Substitutions in an antibody Fv against a DUF4326 protein

The target was a DUF4326 domain-containing protein from Actinomycetes.

Target sequence (residues unprefixed): MTGEARTPRRVRVTWRHKGGRQPSGVVYVGRPTRWGNPYPVQTYGLNEALRRFREHLRARPDLVADAREVLTGYDLACYCPEGQPCHADEWLTLLNTSQVG

Starting Fv (heavy chain H: and light chain L:, each numbered sequentially): VH: QVQLPESGPRLVKPSETLSLTCSVSGESISSNNGYWTWIRQHPGKGLEWIGNIYDTGYADYSPSLKTRLTISIDTSKNQFYLRLNSATAADTAVYYCARTGYFDGRRGNFPAGLDVWGQGTTVTVSS VL: DIVMTQSPLSLPVTPGEPASISCRSSQSFLYDGGNSFLDWYLQKPGQSPQLLIYLASDRYSGVPDRFSGSGSGTYFTLKISRVEAEDVGVYYCMQISRYSYTFGQGTKVEIK

Predicted starting complex, target first:
């Protein structure tokens, strides 16, 4: 087994060259995927976009259940600058902290 | 088996509001399989995206229409709506509602794209 | 703004011939290598458009394998290996961005 458990992390999209593919063990979670934040930072500013996204996730346990099936164990990729909070961090917090003890 | 019939007045007078309804059947509008889209096609012309709406009520709008355009959703009625204010003859078109399927990054259970279309409804803006 | 430019705009074909349609975007906003959100649609006469290809190269369910999509960056191609009479209509590419959709002008495919 090469798939030892480790804590998934956020990664920045770096595979935008011709012929490159999304790396194994990584899932892109930005718009227009179903994991993207429907509240753009450009429109709402960073803090408000994230606040609305957290409310969105709380209101959608079905979306969260689907995310646990699809995203668990993967690093989550987005275009957000390193060091800037983003919706991918919200996913990671939710998915990593809901492992049952 | 998802169906998206469009409905609303077929004739709109200039300066009035063009209003359309898309009634979603065969799927909950909140199903998390996709989000909801308006597209139009002018007589003898190509397709033009109007806007999207998510079940949260957030909408994306075409920049060319944004100042006149409102898209809204009523999840309890399983419907979403188009309002285009200050109609002109240039708004005469066939209007389609559609579902944009979400890509989930892994399998293609939900193809990214406009995978379900309504039959279209013709709206004429004329005196 | 992304502009999607199709070529040719009109394509007369003989059944059994291959056909090729190109789509060029004005910006390399499209994802390369894994998530190129570029679709192809066919609108047959008198019908609503139907999805053929998504993510640049993936065929939608039920689409015959004579249809194939390719490309990355700013240049994309739809190919029909052997055109059939039922393939007539107007073909559109469409780019899905994070915030908007943009269609090409359409390519009308007709039997000669």
């Amino acid at each position: 087994m090469t798939g030892e458990a480790r804590t998934p992390r956020r990664v920045r999209v770096t595979w935008r060259h011709k012929g490159g593919r999304q790396p194994s063990g990584v899932v892109y979670v930005g718009r227009p995927t179903r994991w993207g934040n429907p509240y753009p930072v450009q429109t709402y500013g960073l803090n408000e976009a994230l606040r609305r996204f957290r409310e969105h996730l709380r209101a959608r346990p079905d979306l969260v259940a689907d995310a646990r099936e699809v995203l668990t164990g993967y690093d989550l990729a987005c275009y957000c600058p390193e060091g800037q909070p983003c919706h991918a961090d919200e996913w990671l917090t939710l998915l990593n902290t809901s492992q049952v003890g | 088996q998802v169906q998206l019939p469009e409905s609303g007045p077929r004739l709109v007078k200039p300066s009035e509001t063009l209003s359309l309804t898309c009634s979603v059947s065969g799927e909950s509008i909140s199903s998390n399989n996709g989000y909801w889209t308006w597209i139009r096609q002018h007589p003898g012309k190509g397709l033009e995206w109007i806007g999207n709406i998510y079940d949260t009520g957030y909408a994306d709008y075409s920049p060319s229409l944004k100042t006149r355009l409102t898209i809204s959703i009523d999840t309890s009625k399983n419907q979403f709506y188009l309002r285009l204010n200050s109609a002109t003859a240039a708004d005469t078109a066939v209007y389609y509602c559609a579902r944009t399927g979400y890509f989930d990054g892994r399998r293609g259970n939900f193809p990214a794209g406009l995978d379900v279309w309504g039959q279209g409804t013709t709206v004429t803006v004329s005196s | 703004d992304i502009v999607m430019t199709q070529s040719p705009l009109s394509l007369p074909v003989t059944p059994g011939e291959p056909a090729s349609i190109s789509c060029r975007s004005s910006q390399s906003f499209l994802y390369d290598g894994g998530n190129s959100f570029l679709d192809w649609y066919l609108q047959k006469p008198g019908q609503s458009p139907q999805l053929l290809i998504y993510l640049a190269s993936d065929r939608y369910s039920g689409v015959p394998d004579r249809f194939s999509g390719s490309g990355s960056g700013t240049y994309f191609t739809l190919k029909i290996s052997r055109v059939e009479a039922e393939d007539v209509g107007v073909y559109y590419c469409m780019q899905i961005s994070r915030y908007s959709y943009t269609f090409g002008q359409g390519t009308k495919v007709e039997i000669k």

All structures and binding outcomes here were computed, and none was measured.

The first mutant, H:D55S in CDR-H2, was predicted to impair binding. The aspartate had formed a salt bridge with target R60, whereas the serine mutant could not be placed reliably. Serine is shorter and uncharged, so losing that charge pairing was the likely cause. H:D55 stayed.

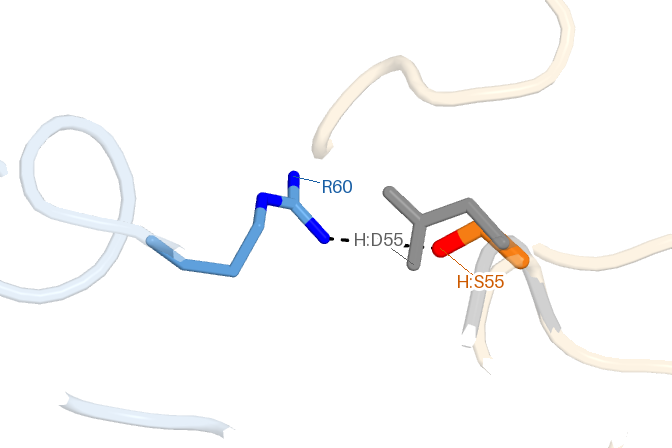
H:D55S beside target R60, with the old side chain in gray, the new one in orange and the target in blue. Only one of the repeated predictions is pictured each time, with dashes for its possible hydrogen bonds; some don't hold up in repeat predictions, and the text doesn't count them.

With H:F110H in CDR-H3, predicted affinity was higher. The phenylalanine had rested against R34, while the more polar histidine found no consistent partner. Elsewhere in the loop, H:G105 gained a backbone hydrogen bond to Q22, H:R106 met V27 and hydrogen-bonded to Y74, and H:D104 left R34. The benefit may therefore have come from the loop settling differently. This mutant became the parent sequence.

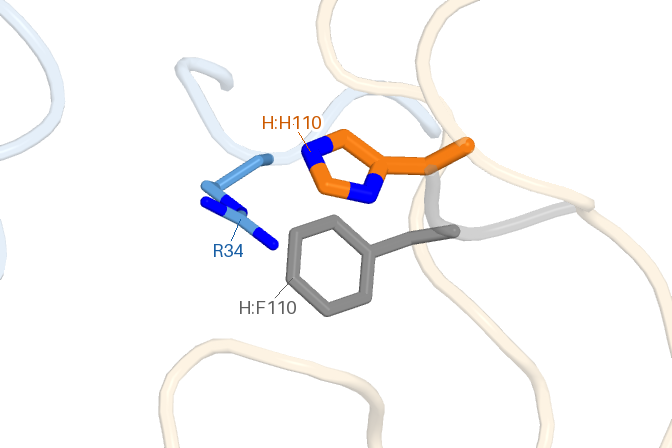
H:F110H with target R34.

H:N32Y in CDR-H1 was strongly disfavored by the calculation. The asparagine had hydrogen-bonded to R60 and D66, lain against L63 and bonded to R34 through its backbone. Tyrosine only grazed R60. Although H:D104 returned to R34, the backbone hydrogen bonds from H:G105 to Q22 and from L:Y31 to Y28 disappeared, as did the contact of L:Y99 with P40. Probably the ring was too bulky for this spot and disturbed the fit of both chains. It was not kept.

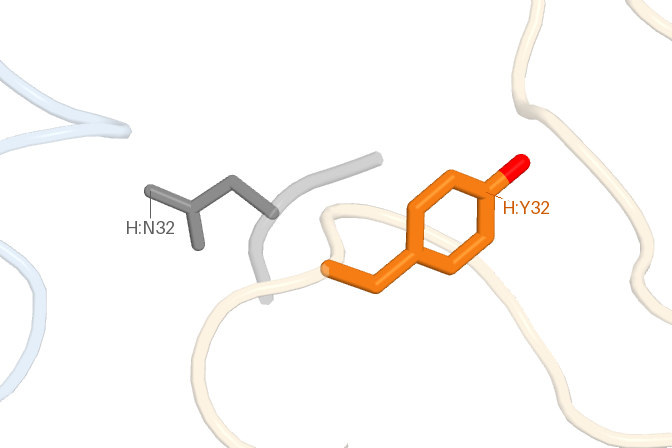
H:N32Y, with the old binder superimposed on the new pose.

H:D104R and H:P111G, made together in CDR-H3, were computed to be favorable. The aspartate had sat against W35 and made a backbone hydrogen bond to it, while the arginine merely brushed V70 and Y74. Neither proline nor glycine held a consistent target contact. The binder shifted, bringing H:H110 onto T33 and W35, and L:F37 onto Y28. In exchange, H:T56 left H56, and the backbone hydrogen bonds from H:F103 to R34 and from H:G105 to Q22 were lost. Glycine's flexibility may have let the loop reseat its histidine, but neither substitution was tried alone, so neither can take the credit. Both entered the parent sequence.

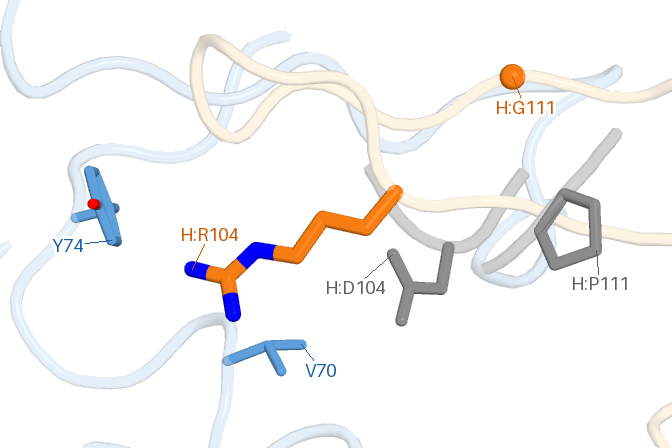
H:D104R and H:P111G with target V70 and Y74, the old binder overlaid on the new pose.

Pairing H:Y102F in CDR-H3 with L:Y31N in CDR-L1 left predicted affinity about the same. Phenylalanine covered T33 and R34 as tyrosine had, suggesting that the hydroxyl mattered little. L:Y31 had touched H17 and made a backbone hydrogen bond to Y79, which the asparagine scarcely reached. New contacts may have compensated: H:N32 met L63, L:N35 hydrogen-bonded to Q22, and framework residue L:S72 bonded to the backbone of G19. Neither substitution was carried forward.

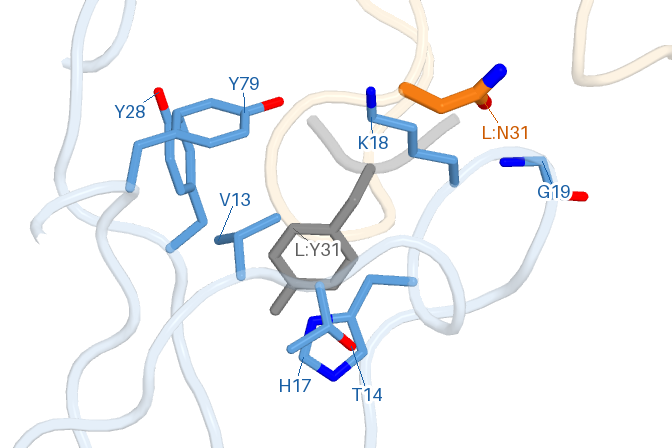
L:Y31N among target residues including H17, K18, Y28 and Y79.

H:N32S was expected to hurt binding. In this parent sequence the asparagine hydrogen-bonded to R34, whereas serine made only a glancing contact with R60. Nearby H:S30 also lost its backbone hydrogen bond to R60. In this setting the shorter side chain apparently failed to hold CDR-H1 against the target, and the asparagine was retained.

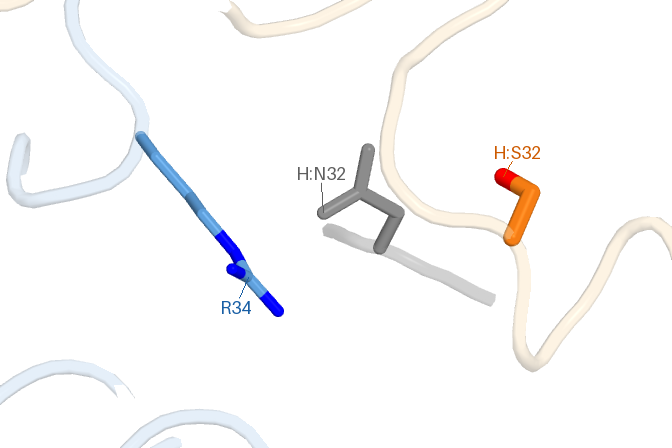
H:N32S with target R34.

H:Y58V in CDR-H2 was predicted to improve binding. The tyrosine had lain across P40, T43 and Y44, with a hydrogen bond to T43. Valine kept Y44 and settled against P38 and Y39. A compact, branched hydrophobic side chain plausibly fitted these proline and tyrosine rings more snugly, enough to outweigh the further loss of hydrogen bonds from H:Y54 to R31 and from the H:S30 backbone to R60. The valine joined the parent sequence.

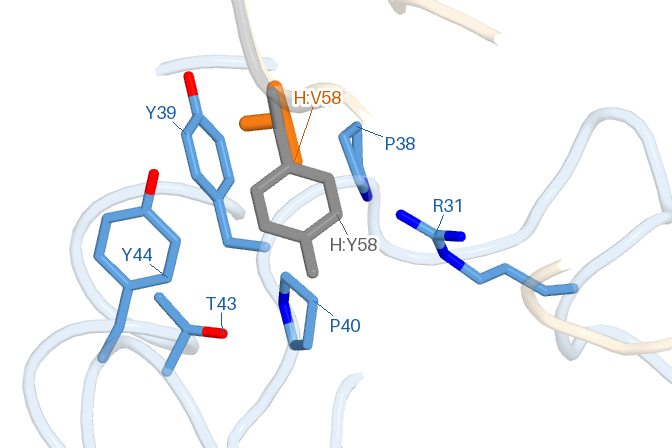
H:Y58V with target R31, P38, Y39, P40, T43 and Y44.

For H:Y102D, predicted affinity was lower. The ring had covered both T33 and R34. Aspartate still touched R34 and hydrogen-bonded to its backbone, but gave up T33. Elsewhere, H:N32 gained a hydrogen bond to D66 and L:D32 came away from Y28. Since phenylalanine had preserved the local packing earlier, this position seemed to need a broad aromatic surface more than a negative charge beside the arginine. The tyrosine stayed.

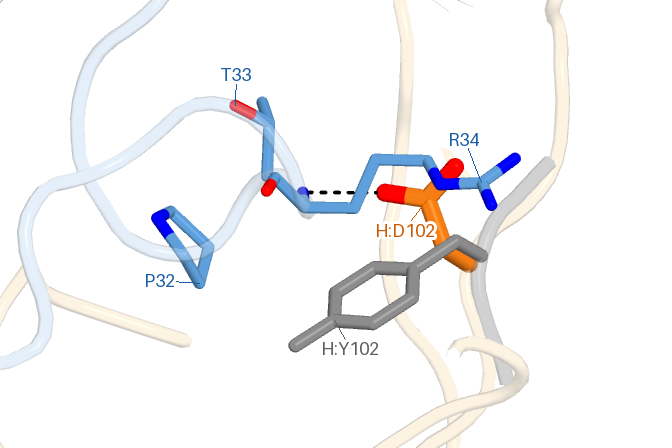
H:Y102D with target P32, T33 and R34.

H:N32S, now made in the parent sequence containing H:V58, was computed to be neutral. The asparagine had leaned on R34 and hydrogen-bonded to it. This time serine bonded to R34 through both side chain and backbone, and also reached L63. The contrast with the earlier serine mutant suggests that a small polar residue sufficed provided the bond to R34 survived. The substitution was not adopted.

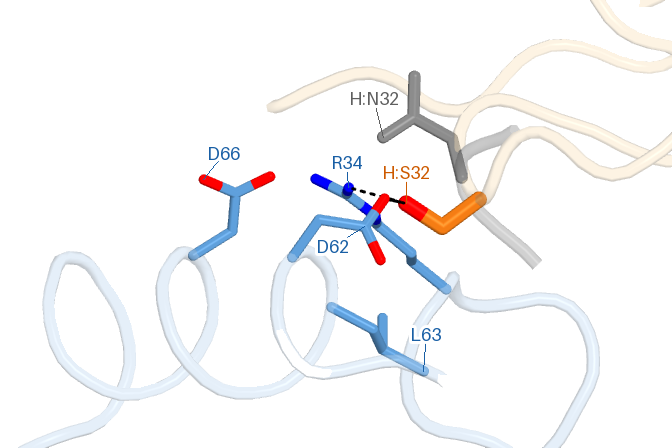
H:N32S with target R34, D62, L63 and D66.

L:S97T in CDR-L3 was neither favored nor disfavored by the calculation. Both residues only skimmed P32, so the added methyl group apparently had little to engage. L:D32 lost its contact with Y28 at no evident cost. The serine remained.

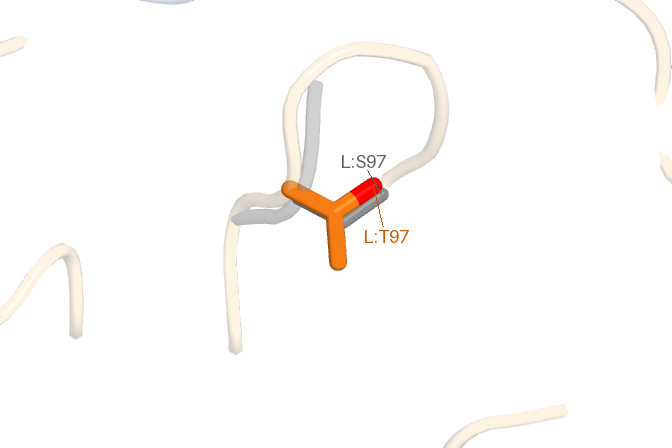
The site of L:S97T.

Predicted binding was essentially unchanged by H:G113A in CDR-H3. Neither residue made lasting contact with the target. H:N32 gained a backbone hydrogen bond to R34 and contact with L63, and L:Y31 met V13, but the contacts did not explain why these additions brought no benefit. The glycine was kept.

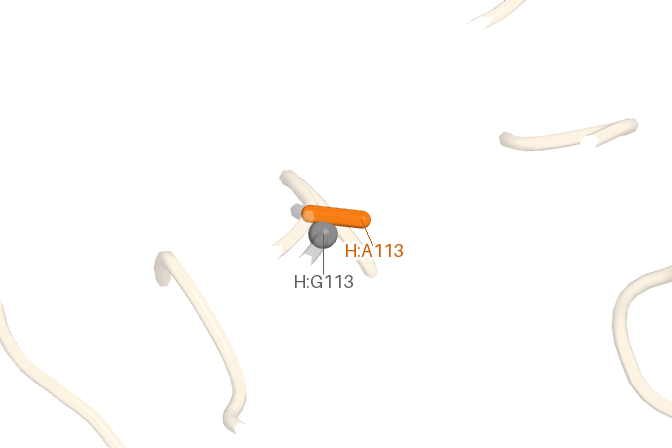
The site of H:G113A.

H:N109S, in the same loop, was expected neither to help nor to hurt. Asparagine and serine each lay just within reach of Q22, and the other contacts held, as would fit a conservative exchange at the edge of an interface. The parent sequence stood.

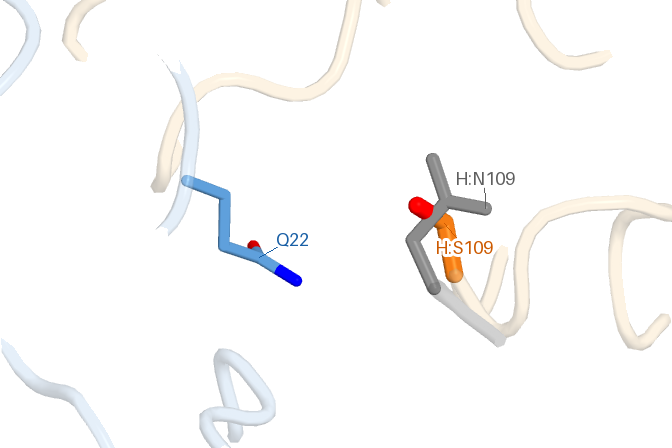
H:N109S with target Q22.

The combination of L:L30A in CDR-L1 and L:R98E in CDR-L3 made no appreciable difference to predicted affinity. Leucine had rested on K18, while alanine only brushed Y79. Glutamate preserved the arginine's backbone hydrogen bond to R31 and its packing against R31 and Y79. Such contacts can be made by the main chain and the aliphatic part of either residue, which may explain why the charge reversal was tolerated. A gain from one substitution could also have masked a loss from the other. Neither was retained.

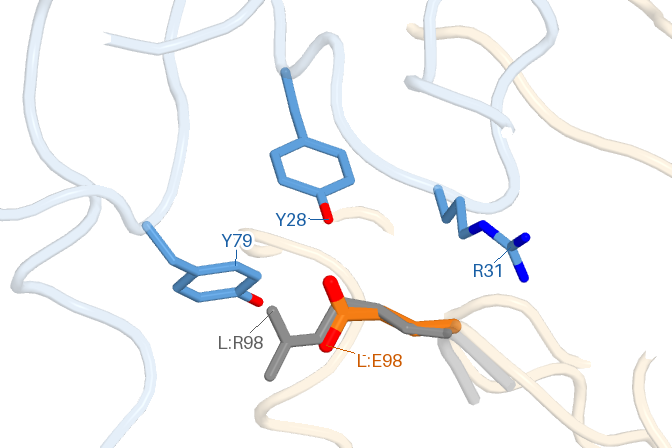
L:R98E with target Y28, R31 and Y79.

L:Y31F came out about level with the parent sequence in the calculation. Tyrosine had lain against Y79, whereas phenylalanine sat against W15 and Y28, and L:D32 lost its own contact with Y28. This looked like an even trade between aromatic partners, and the tyrosine was left in place.

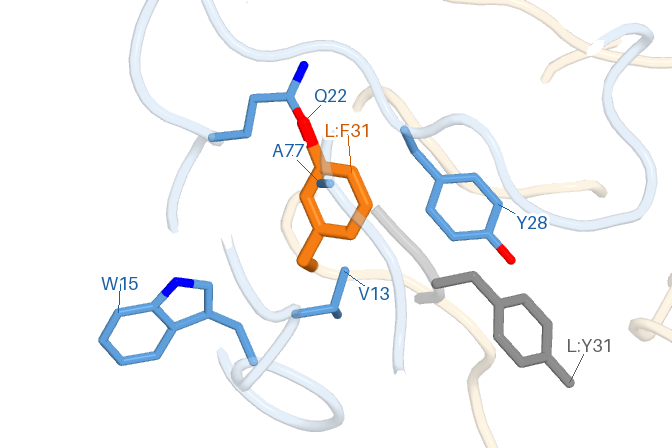
L:Y31F with target residues including W15 and Y28, the old binder superimposed on the new pose.

L:Y99N in CDR-L3 was predicted to have little effect on binding. The ring had contacted R31 and P40, while asparagine hardly reached R31. H:Y54 regained its hydrogen bond to R31, which may have offset the lost packing. The substitution was not taken forward.

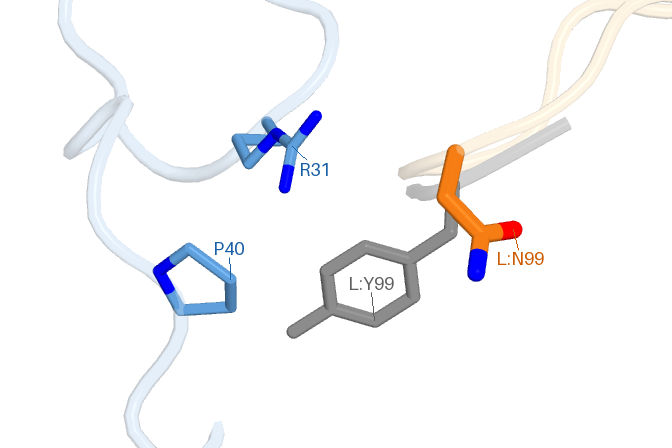
L:Y99N with target R31 and P40.

The best design overall carried H:Y58V, H:D104R, H:F110H and H:P111G, and the calculation favored it over the starting Fv by a wide margin.

Final Fv: VH: QVQLPESGPRLVKPSETLSLTCSVSGESISSNNGYWTWIRQHPGKGLEWIGNIYDTGVADYSPSLKTRLTISIDTSKNQFYLRLNSATAADTAVYYCARTGYFRGRRGNHGAGLDVWGQGTTVTVSS VL: DIVMTQSPLSLPVTPGEPASISCRSSQSFLYDGGNSFLDWYLQKPGQSPQLLIYLASDRYSGVPDRFSGSGSGTYFTLKISRVEAEDVGVYYCMQISRYSYTFGQGTKVEIK

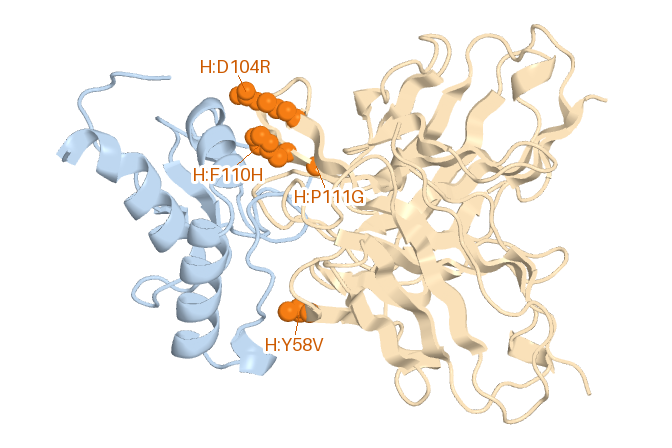
The final complex, with the target in pale blue, the binder in pale orange and the substituted side chains as orange spheres.

The predictions favored a binder that surrounded the target loop from R31 to P40. In the confidently modelled final interface, acidic H:D60 paired with R31 and H:D55 with R60 outside that loop, although only H:D55 was tested by substitution. Compact, hydrophobic H:V58 suited P38, Y39 and Y44, and an aromatic ring at H:102 suited T33 and R34. Histidine was preferred to phenylalanine at H:110 and, with H:R104 and H:G111 present together, lay against T33, W35 and V70. H:32 called for a small polar side chain able to hydrogen-bond to R34. On the light chain, the untested L:F37 and L:I96 covered P32, while the light-chain positions that were varied appeared tolerant.

The changes to avoid, according to the predictions, were a bulky ring at H:32 above all, removal of the negative charge at H:55, and replacement of the ring at H:102 with a short acidic side chain.